Interviewer: The surface this binder covers is a stretch of strands and loops, rich in acidic side chains, on the ssDNA binding protein from Wphvirus.

The target is: MLQIVDNENNEGTLTITDAGDRLKFKVSDNNTDEQYSIKLGYKKLKKLSDKLTAFLNADESDIEDGTSIIIEKKTKFLEVEISYVDLGFVVGTMDGSRQGDWEVLTVQHHHIESIVKEIDDKLISLEEDLLNV

The starting minibinder, of 71 residues, is: MSRRERLRLRRIAYQERKALMRPALARYRALRLRRKRAGEPDEEIEAAIAAVKDLIWDIYDDYQEEKAALQ

A model of the two together, with the target as the first chain:
Amino acid sequence: MLQIVDNENNEGTLTITDAGDRLKFKVSDNNTDEQYSIKLGYKKLKKLSDKLTAFLNADESDIEDGTSIIIEKKTKFLEVEISYVDLGFVVGTMDGSRQGDWEVLTVQHHHIESIVKEIDDKLISLEEDLLNV
Amino acid sequence: MSRRERLRLRRIAYQERKALMRPALARYRALRLRRKRAGEPDEEIEAAIAAVKDLIWDIYDDYQEEKAALQ
């Protein structure tokens, strides 16, 4: 389990937890206790990890602010928006498209490394399970 | 347009979107808290939530169009 509190506003929390053959990303508003979550399986986790890893390896002078990674699953989505100016990251989920609710969290640049590690540890575990079927 | 100028314009657009979005998100969060505290459906609260969500999506859509124009 990984927990990241929004340093800038201290109003939201990102929680990443194990969910069997998936990884659960939860964003919560610390004031309302409303929570929004999405579970990602291997393919979507691999895509997210590859894109975040590419960002971590990029020179700051090459970062295009507002570059986003969007993962949609039925009525839910996860968007990670990358910025040089802010060095924070936006994590949002929404139930029911534009007719649902969502929450946005800013994370600092150094938190992305921890997020990638959490995802990669899960990917390794899933790959090992496939080999031991 | 040069790559440096394009990147500079994207950074400006991103900052402007964040500045417009910040008060709209704050109002959206406040209205969600009011909805939770009401404990039952309230037409005035739901209409206010719908209005601020329309504003948020307008800001988001305008930003996406500007981003696309800068590619």
């Amino acid at each position: 389990m990984l927990q990241i509190v929004d340093n800038e506003n201290n109003e939201g929390t990102l929680t990443i937890t194990d969910a069997g053959d998936r990884l659960k990303f939860k964003v919560s508003d610390n004031n309302t206790d409303e929570q929004y979550s999405i579970k990602l399986g291997y393919k979507k986790l691999k895509k997210l990890s590859d894109k975040l890893t590419a960002f971590l390896n990029a020179d700051e002078s090459d970062i295009e602010d507002g570059t986003s990674i969007i993962i949609e699953k039925k009525t839910k989505f996860l968007e990670v928006e990358i910025s040089y100016v802010d060095l924070g990251f936006v994590v949002g989920t929404m139930d029911g498209s534009r007719q649902g609710d969502w929450e946005v969290l800013t994370v600092q640049h150094h938190h992305i490394e921890s997020i990638v590690k959490e995802i990669d540890d899960k990917l390794i575990s899933l790959e090992e399970d496939l080999l031991n079927v | 347009m040069s790559r440096r100028e394009r990147l500079r314009l994207r950074r400006i657009a991103y900052q402007e979107r964040k500045a417009l979005m910040r008060p709209a998100l704050a109002r959206y969060r406040a209205l969600r808290l009011r909805r939770k505290r009401a404990g039952e459906p309230d037409e005035e609260i739901e209409a206010a939530i719908a209005a601020v969500k329309d504003l948020i999506w307008d800001i988001y859509d305008d930003y996406q169009e500007e981003k696309a124009a800068l590619q």

How do they meet?

Designer: The binder's first helix lays arginines and lysines along those acids, while its second meets the target around R98 and W102. All structures and effects of edits here are computed predictions, not measurements. Each mutant is compared with the reference, the best design so far.

Interviewer: Would R32Y with Y60N leave predicted binding any different from the reference?

Designer: Yes, far weaker. Binder R32, on the first helix, forms salt bridges with target D29, E34 and E103, while binder Y60, on the second, only grazes the surface. The mutant has no reliable pose, plausibly because tyrosine cannot balance that acidic cluster.

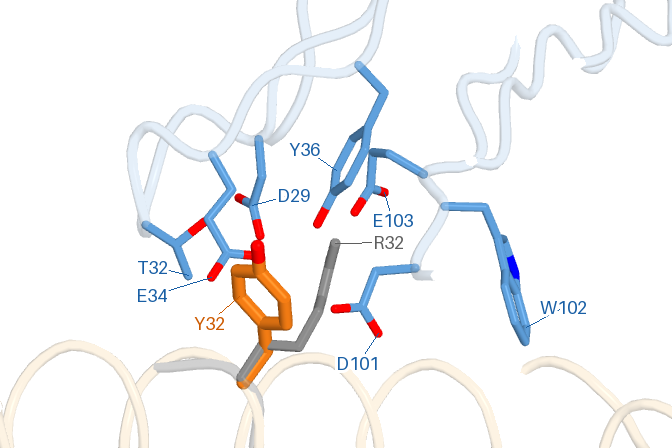
R32Y on the reference pose, old side chain gray and new orange, with target residues including D29, E34 and E103 in blue. In every panel, a dashed line is a polar contact in that particular model; the text goes by what most predictions agree on, which may be fewer bonds.

Interviewer: Is R10Q with K18H expected to increase affinity?

Designer: No, a decrease is expected. Binder R10 rests against target E64 and hydrogen-bonds to the D65 backbone, whereas glutamine hardly reaches E64. Histidine loses binder K18's salt bridge to target D86. Both edits remove positive charge, so either may contribute.

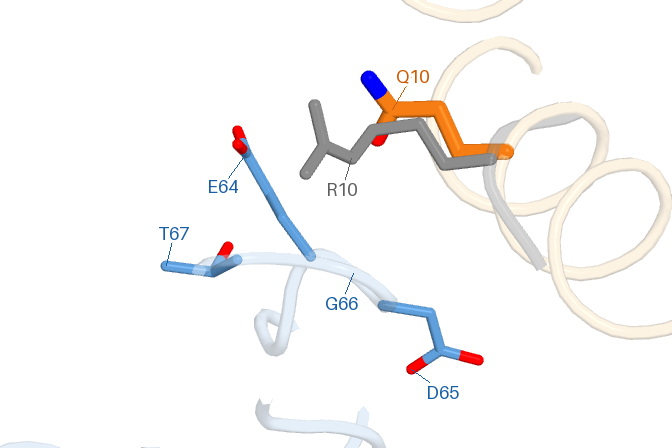
R10Q beside target E64 and D65.

Interviewer: Do R35H and W57E make this a weaker binder in the prediction?

Designer: Yes, much weaker. Binder R35 pairs with target D101, and binder W57 lies against target M94, R98 and W102. The mutant cannot be placed with confidence. Trading a broad ring for an acid near an acidic surface may be particularly costly.

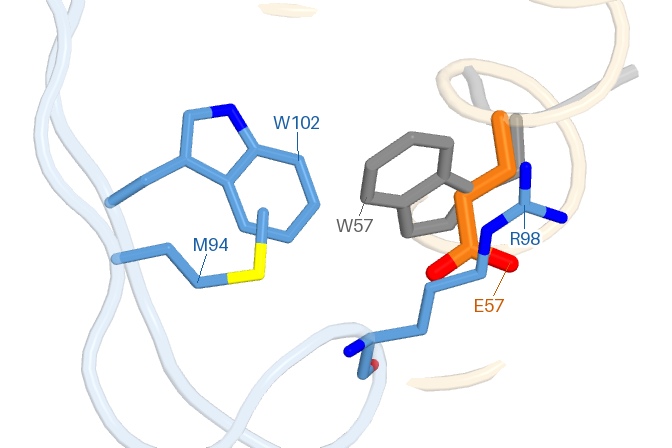
W57E on the reference pose, with target M94, R98 and W102.

Interviewer: Is predicted binding gained or reduced with Y28L and W57Y?

Designer: Greatly reduced. Binder Y28 hydrogen-bonds to target D101 and, like binder W57, touches target W102. Leucine lacks the hydroxyl and tyrosine is smaller than tryptophan, so this patch may loosen, though no dependable pose shows how.

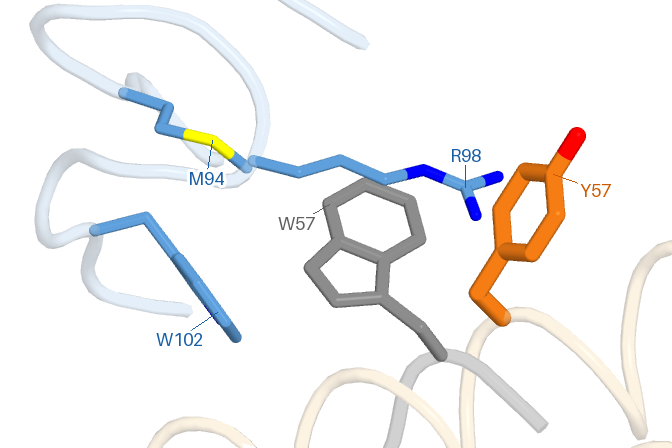
W57Y on the reference pose, near target M94, R98 and W102.

Interviewer: True or false: R11V, K36A and Y60K weaken modelled binding.

Designer: True, severely. Binder R11 pairs with target D65 and leans on Y84, while binder K36 hydrogen-bonds to the target's T32 backbone. The new arrangement is uncertain, but valine and alanine can make neither polar link, and lysine at binder position 60 apparently cannot compensate.

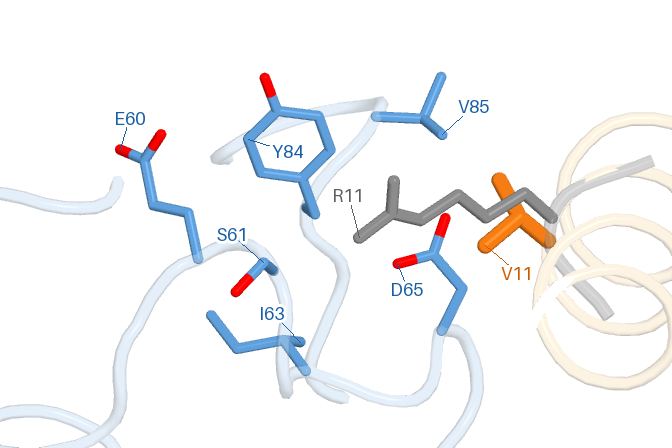
R11V on the reference pose, with target E60, D65 and Y84.

Interviewer: Would R3K, R29Y and K53V change predicted binding?

Designer: Yes, it becomes far weaker. The original binder residues form salt bridges with target D62, E103 and D101, respectively. No convincing pose emerges. R3K keeps its charge, so I suspect the other two edits, though they aren't separated.

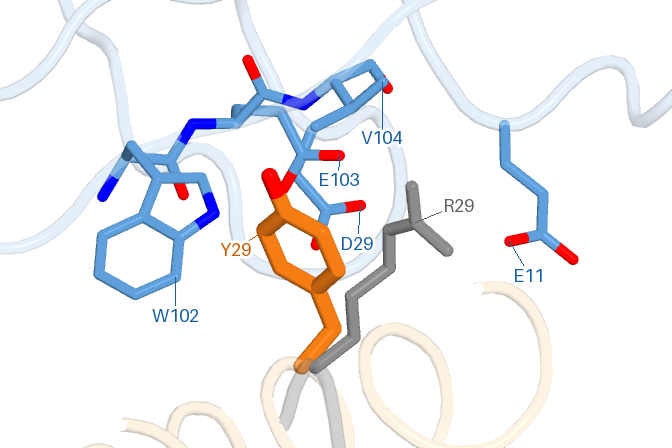
R29Y on the reference pose, near target E103 and V104.

Interviewer: Are R10Q, R17M and R35K expected to raise affinity?

Designer: No, they are expected to lower it. The binder's new glutamine hydrogen-bonds to target E64, but methionine loses the salt bridge to target E81, and lysine fails to keep the one to D101. Reach may matter as well as charge at binder position 35.

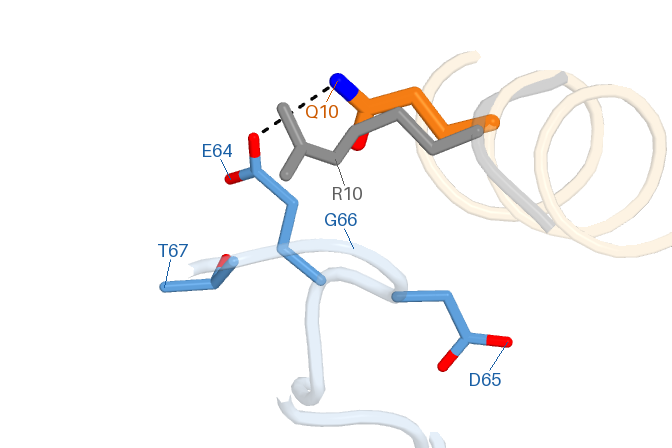
R10Q with target E64, D65, G66 and T67.

Interviewer: Do R11Y and Y14S make a weaker predicted binder?

Designer: Yes, weaker. Tyrosine at binder position 11 still touches target Y84 but gives up the D65 salt bridge. Binder Y14 spreads across target D65, G66, E81, S83 and D86, whereas serine just hydrogen-bonds to D65, probably a poor exchange.

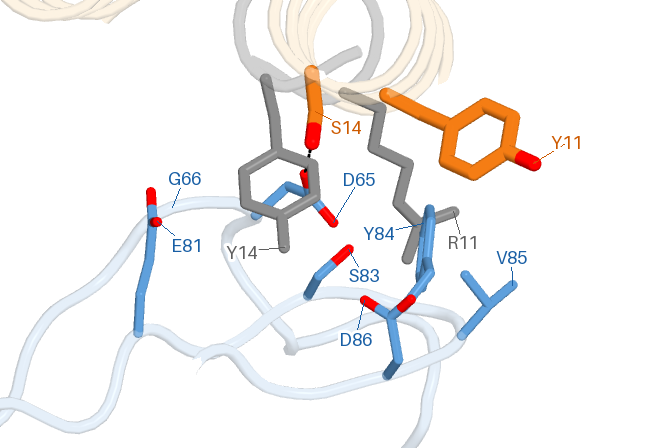
Y14S and R11Y among target D65, E81, S83 and Y84.

Interviewer: Is modelled binding gained or reduced with R29A and R32E?

Designer: Sharply reduced. Both binder arginines pair with target E103, and the mutant finds no trustworthy placement. Alanine removes one charge and glutamate reverses the other, which likely repels target D29, E34 and E103.

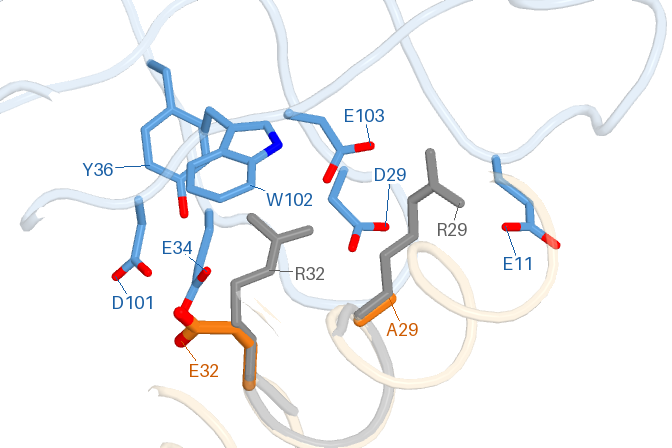
R32E and R29A on the reference pose, with target D29, E34 and E103.

Interviewer: True or false: R10N with K18M weakens predicted binding.

Designer: True, by a lot. Asparagine is probably too short to follow binder R10 along target E64 to the D65 backbone, and methionine has no charge to offer target D86. With the pose unsettled, that remains inference.

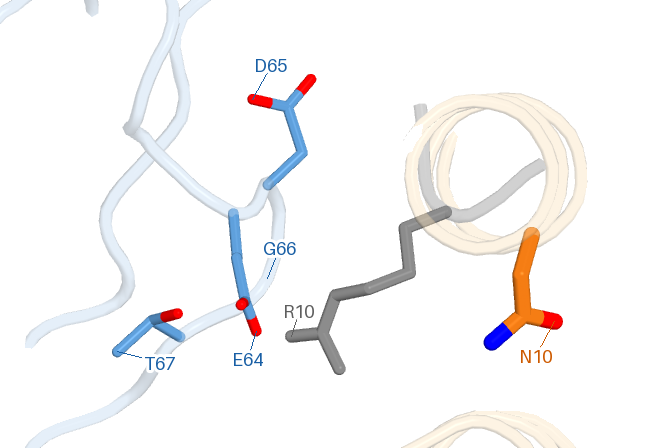
R10N on the reference pose, beside target E64 and D65.

Interviewer: Would R3K with Q15D bind any differently in the prediction?

Designer: Yes, more strongly. Binder K3 keeps the salt bridge to target D62. Binder Q15 only brushes target V85, but aspartate nestles against Y84 and hydrogen-bonds to it. Binder R10 and Y14 also gain hydrogen bonds to target T67 and S83. These additions may explain the gain, though neither edit is isolated. Both carry forward into the new reference.

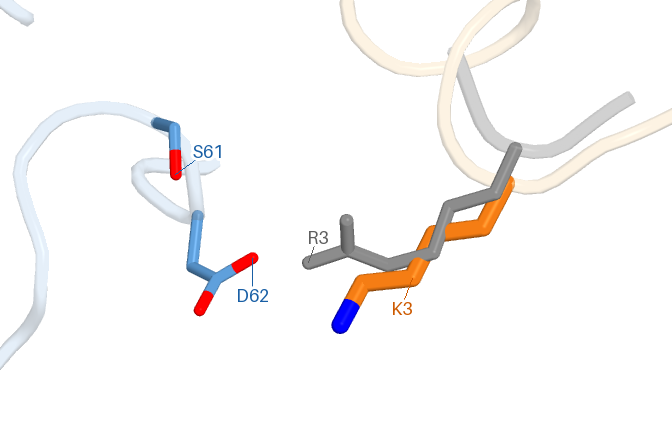
R3K beside target S61 and D62.

Interviewer: Is R11V with K36Y expected to increase affinity?

Designer: No, a large decrease is expected. In this reference, binder R11 pairs with target D65, and binder K36 with target D33. Neither replacement is charged, so the first helix presumably loses two widely spaced anchors. Its new position is unclear.

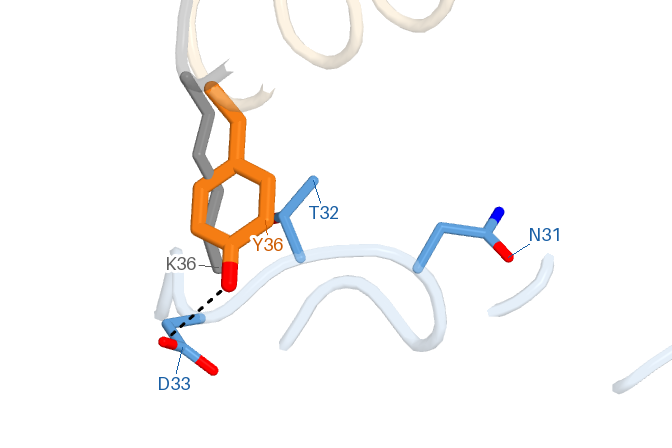
K36Y with target N31, T32 and D33.

Interviewer: Do R17K, Y28L and R32K weaken computed binding?

Designer: Yes, greatly. There is no reliable pose to inspect, but the lysines preserve the charges facing target E81 and the cluster around E34. Leucine cannot reproduce binder Y28's hydrogen bonds to target D101 and the W102 backbone, making it the likelier cause.

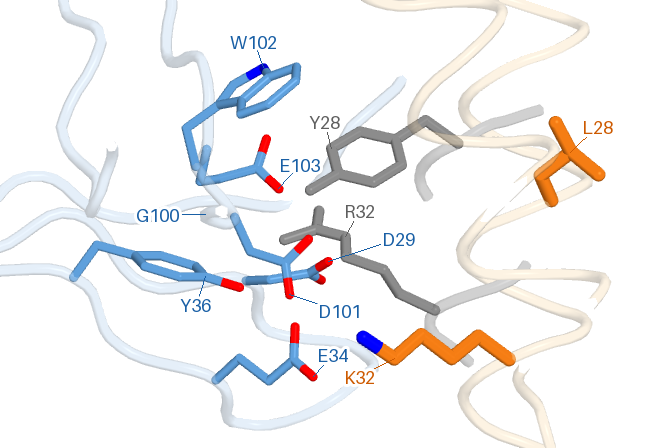
R32K and Y28L on the reference pose, near target E34, D101 and W102.

Interviewer: Is predicted binding gained or reduced with R17K, R32K and Y63F?

Designer: Gained, and all three join the reference. Binder K17 still pairs with target E81, and binder K32 with target E34 and E103, though no longer D29. Binder F63 sits against target G66, as the tyrosine does. These contacts don't explain the gain, but the result points further toward Y28L as the previous mutant's problem.

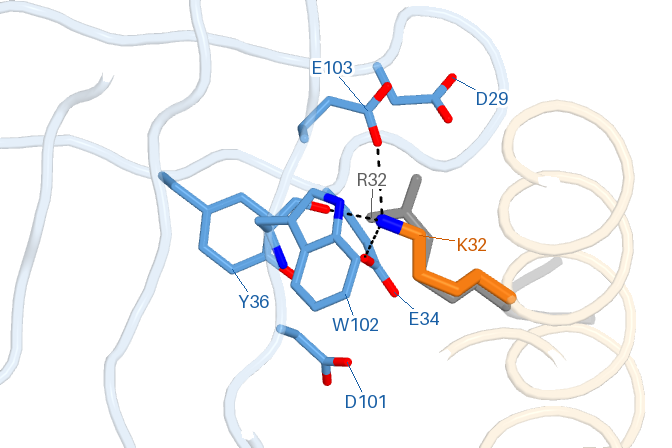
R32K among target D29, E34 and E103.

Interviewer: True or false: Y28L, R29K and W57F lower predicted affinity.

Designer: True, steeply. Binder Y28 meets target D101 and W102, binder R29 lies against target N10 and E103, and binder W57 against target R98. All three side chains shrink, which may leave gaps, although the mutant's placement is too uncertain to tell.

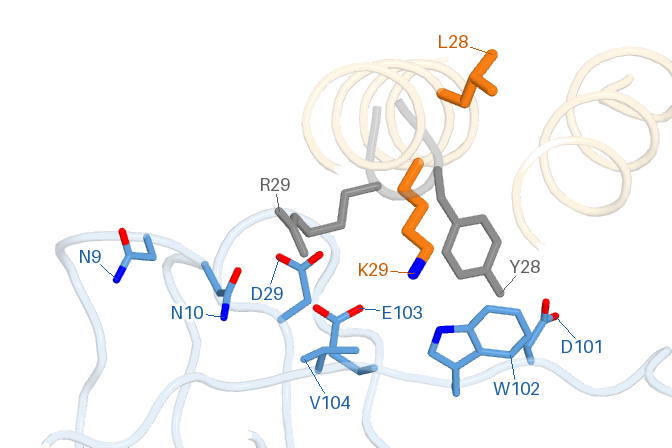
R29K and Y28L on the reference pose, with target N10, D101, W102 and E103.

Interviewer: Would D15N, L33P and Y60F alter modelled binding?

Designer: No, it is essentially unchanged, and the reference stays. Binder N15 keeps the hydrogen bond to target Y84, suggesting that charge is dispensable there. Proline, despite its tendency to disrupt helices, keeps leucine's contact with target T32. Phenylalanine loses binder Y60's hydrogen bond to target E79 at no evident net cost.

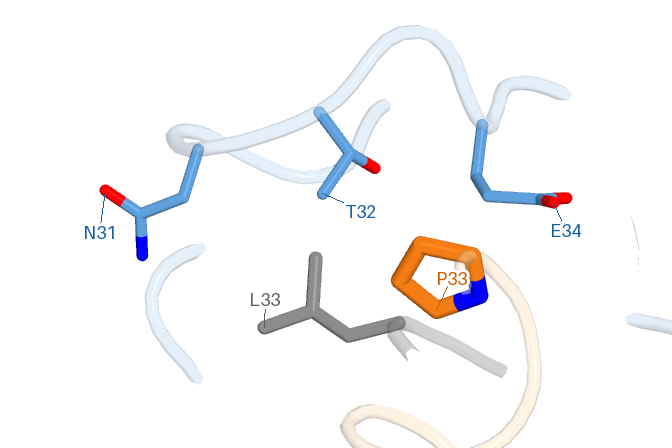
L33P beside target N31, T32 and E34.

Interviewer: Are R10N, Y28L and W57F expected to improve affinity?

Designer: No, a large drop is expected. Binder R10 hydrogen-bonds to target T67 and the D65 backbone. Shortening it while trimming the rings that face target W102 and R98 may loosen both ends of the interface, but no firm pose confirms that.

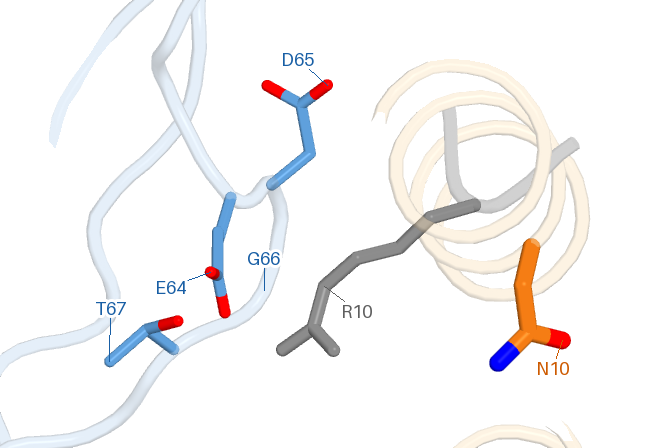
R10N on the reference pose, near target E64, D65 and T67.

Interviewer: Do Y28L and W57F by themselves make a weaker predicted binder?

Designer: Yes, far weaker, again without a dependable pose. Changing the binder's rings at target D101, W102 and R98 is enough, so the earlier losses containing this pair needn't come from R29K or R10N. Since W57F always accompanies Y28L, its own effect is unknown.

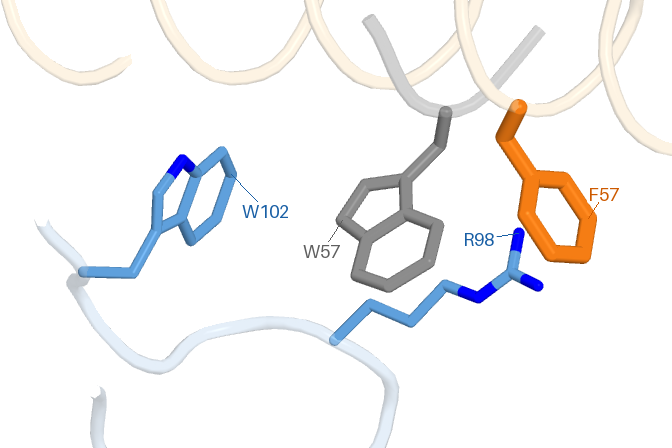
W57F on the reference pose, with target R98 and W102.

Interviewer: Which design is best overall?

Designer: The one carrying R3K, Q15D, R17K, R32K and Y63F. It has a confidently modelled interface and is predicted to bind far better than the start.

Its sequence is: MSKRERLRLRRIAYDEKKALMRPALARYRALKLRRKRAGEPDEEIEAAIAAVKDLIWDIYDDFQEEKAALQ

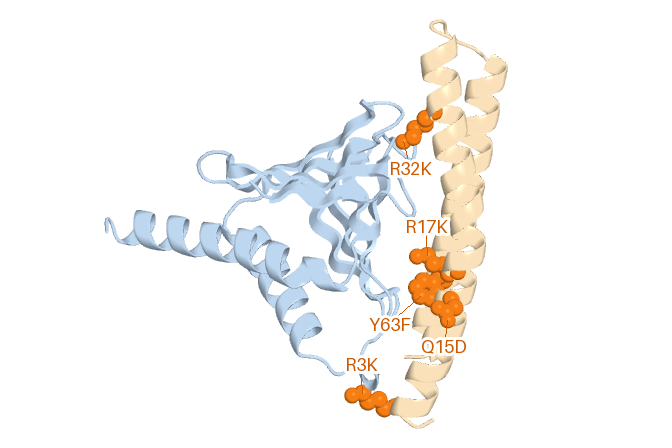
The whole final complex, target pale blue and binder pale orange, with side chains that differ from the start as orange spheres.

Interviewer: What does this target want from a binder?

Designer: The predictions favor positive charge spread along its acids: binder R10 and R11 at target E64 and D65, binder K18 at target D86, binder K36 at target D33, and binder R35 and K53 at target D101. Lysine serves at binder positions 3, 17 and 32.

They also favor keeping the binder's large rings, with Y14 over target E81 and S83, Y28 at target D101 and W102, and W57 against target R98. A small hydrogen-bonding residue at binder position 15, aspartate or asparagine, suits target Y84.

They disfavor neutralizing or reversing those positive charges and shrinking those rings, with Y28L the most consistent suspect. Because the edits come in groups, this overall pattern is firmer than the case for any single position.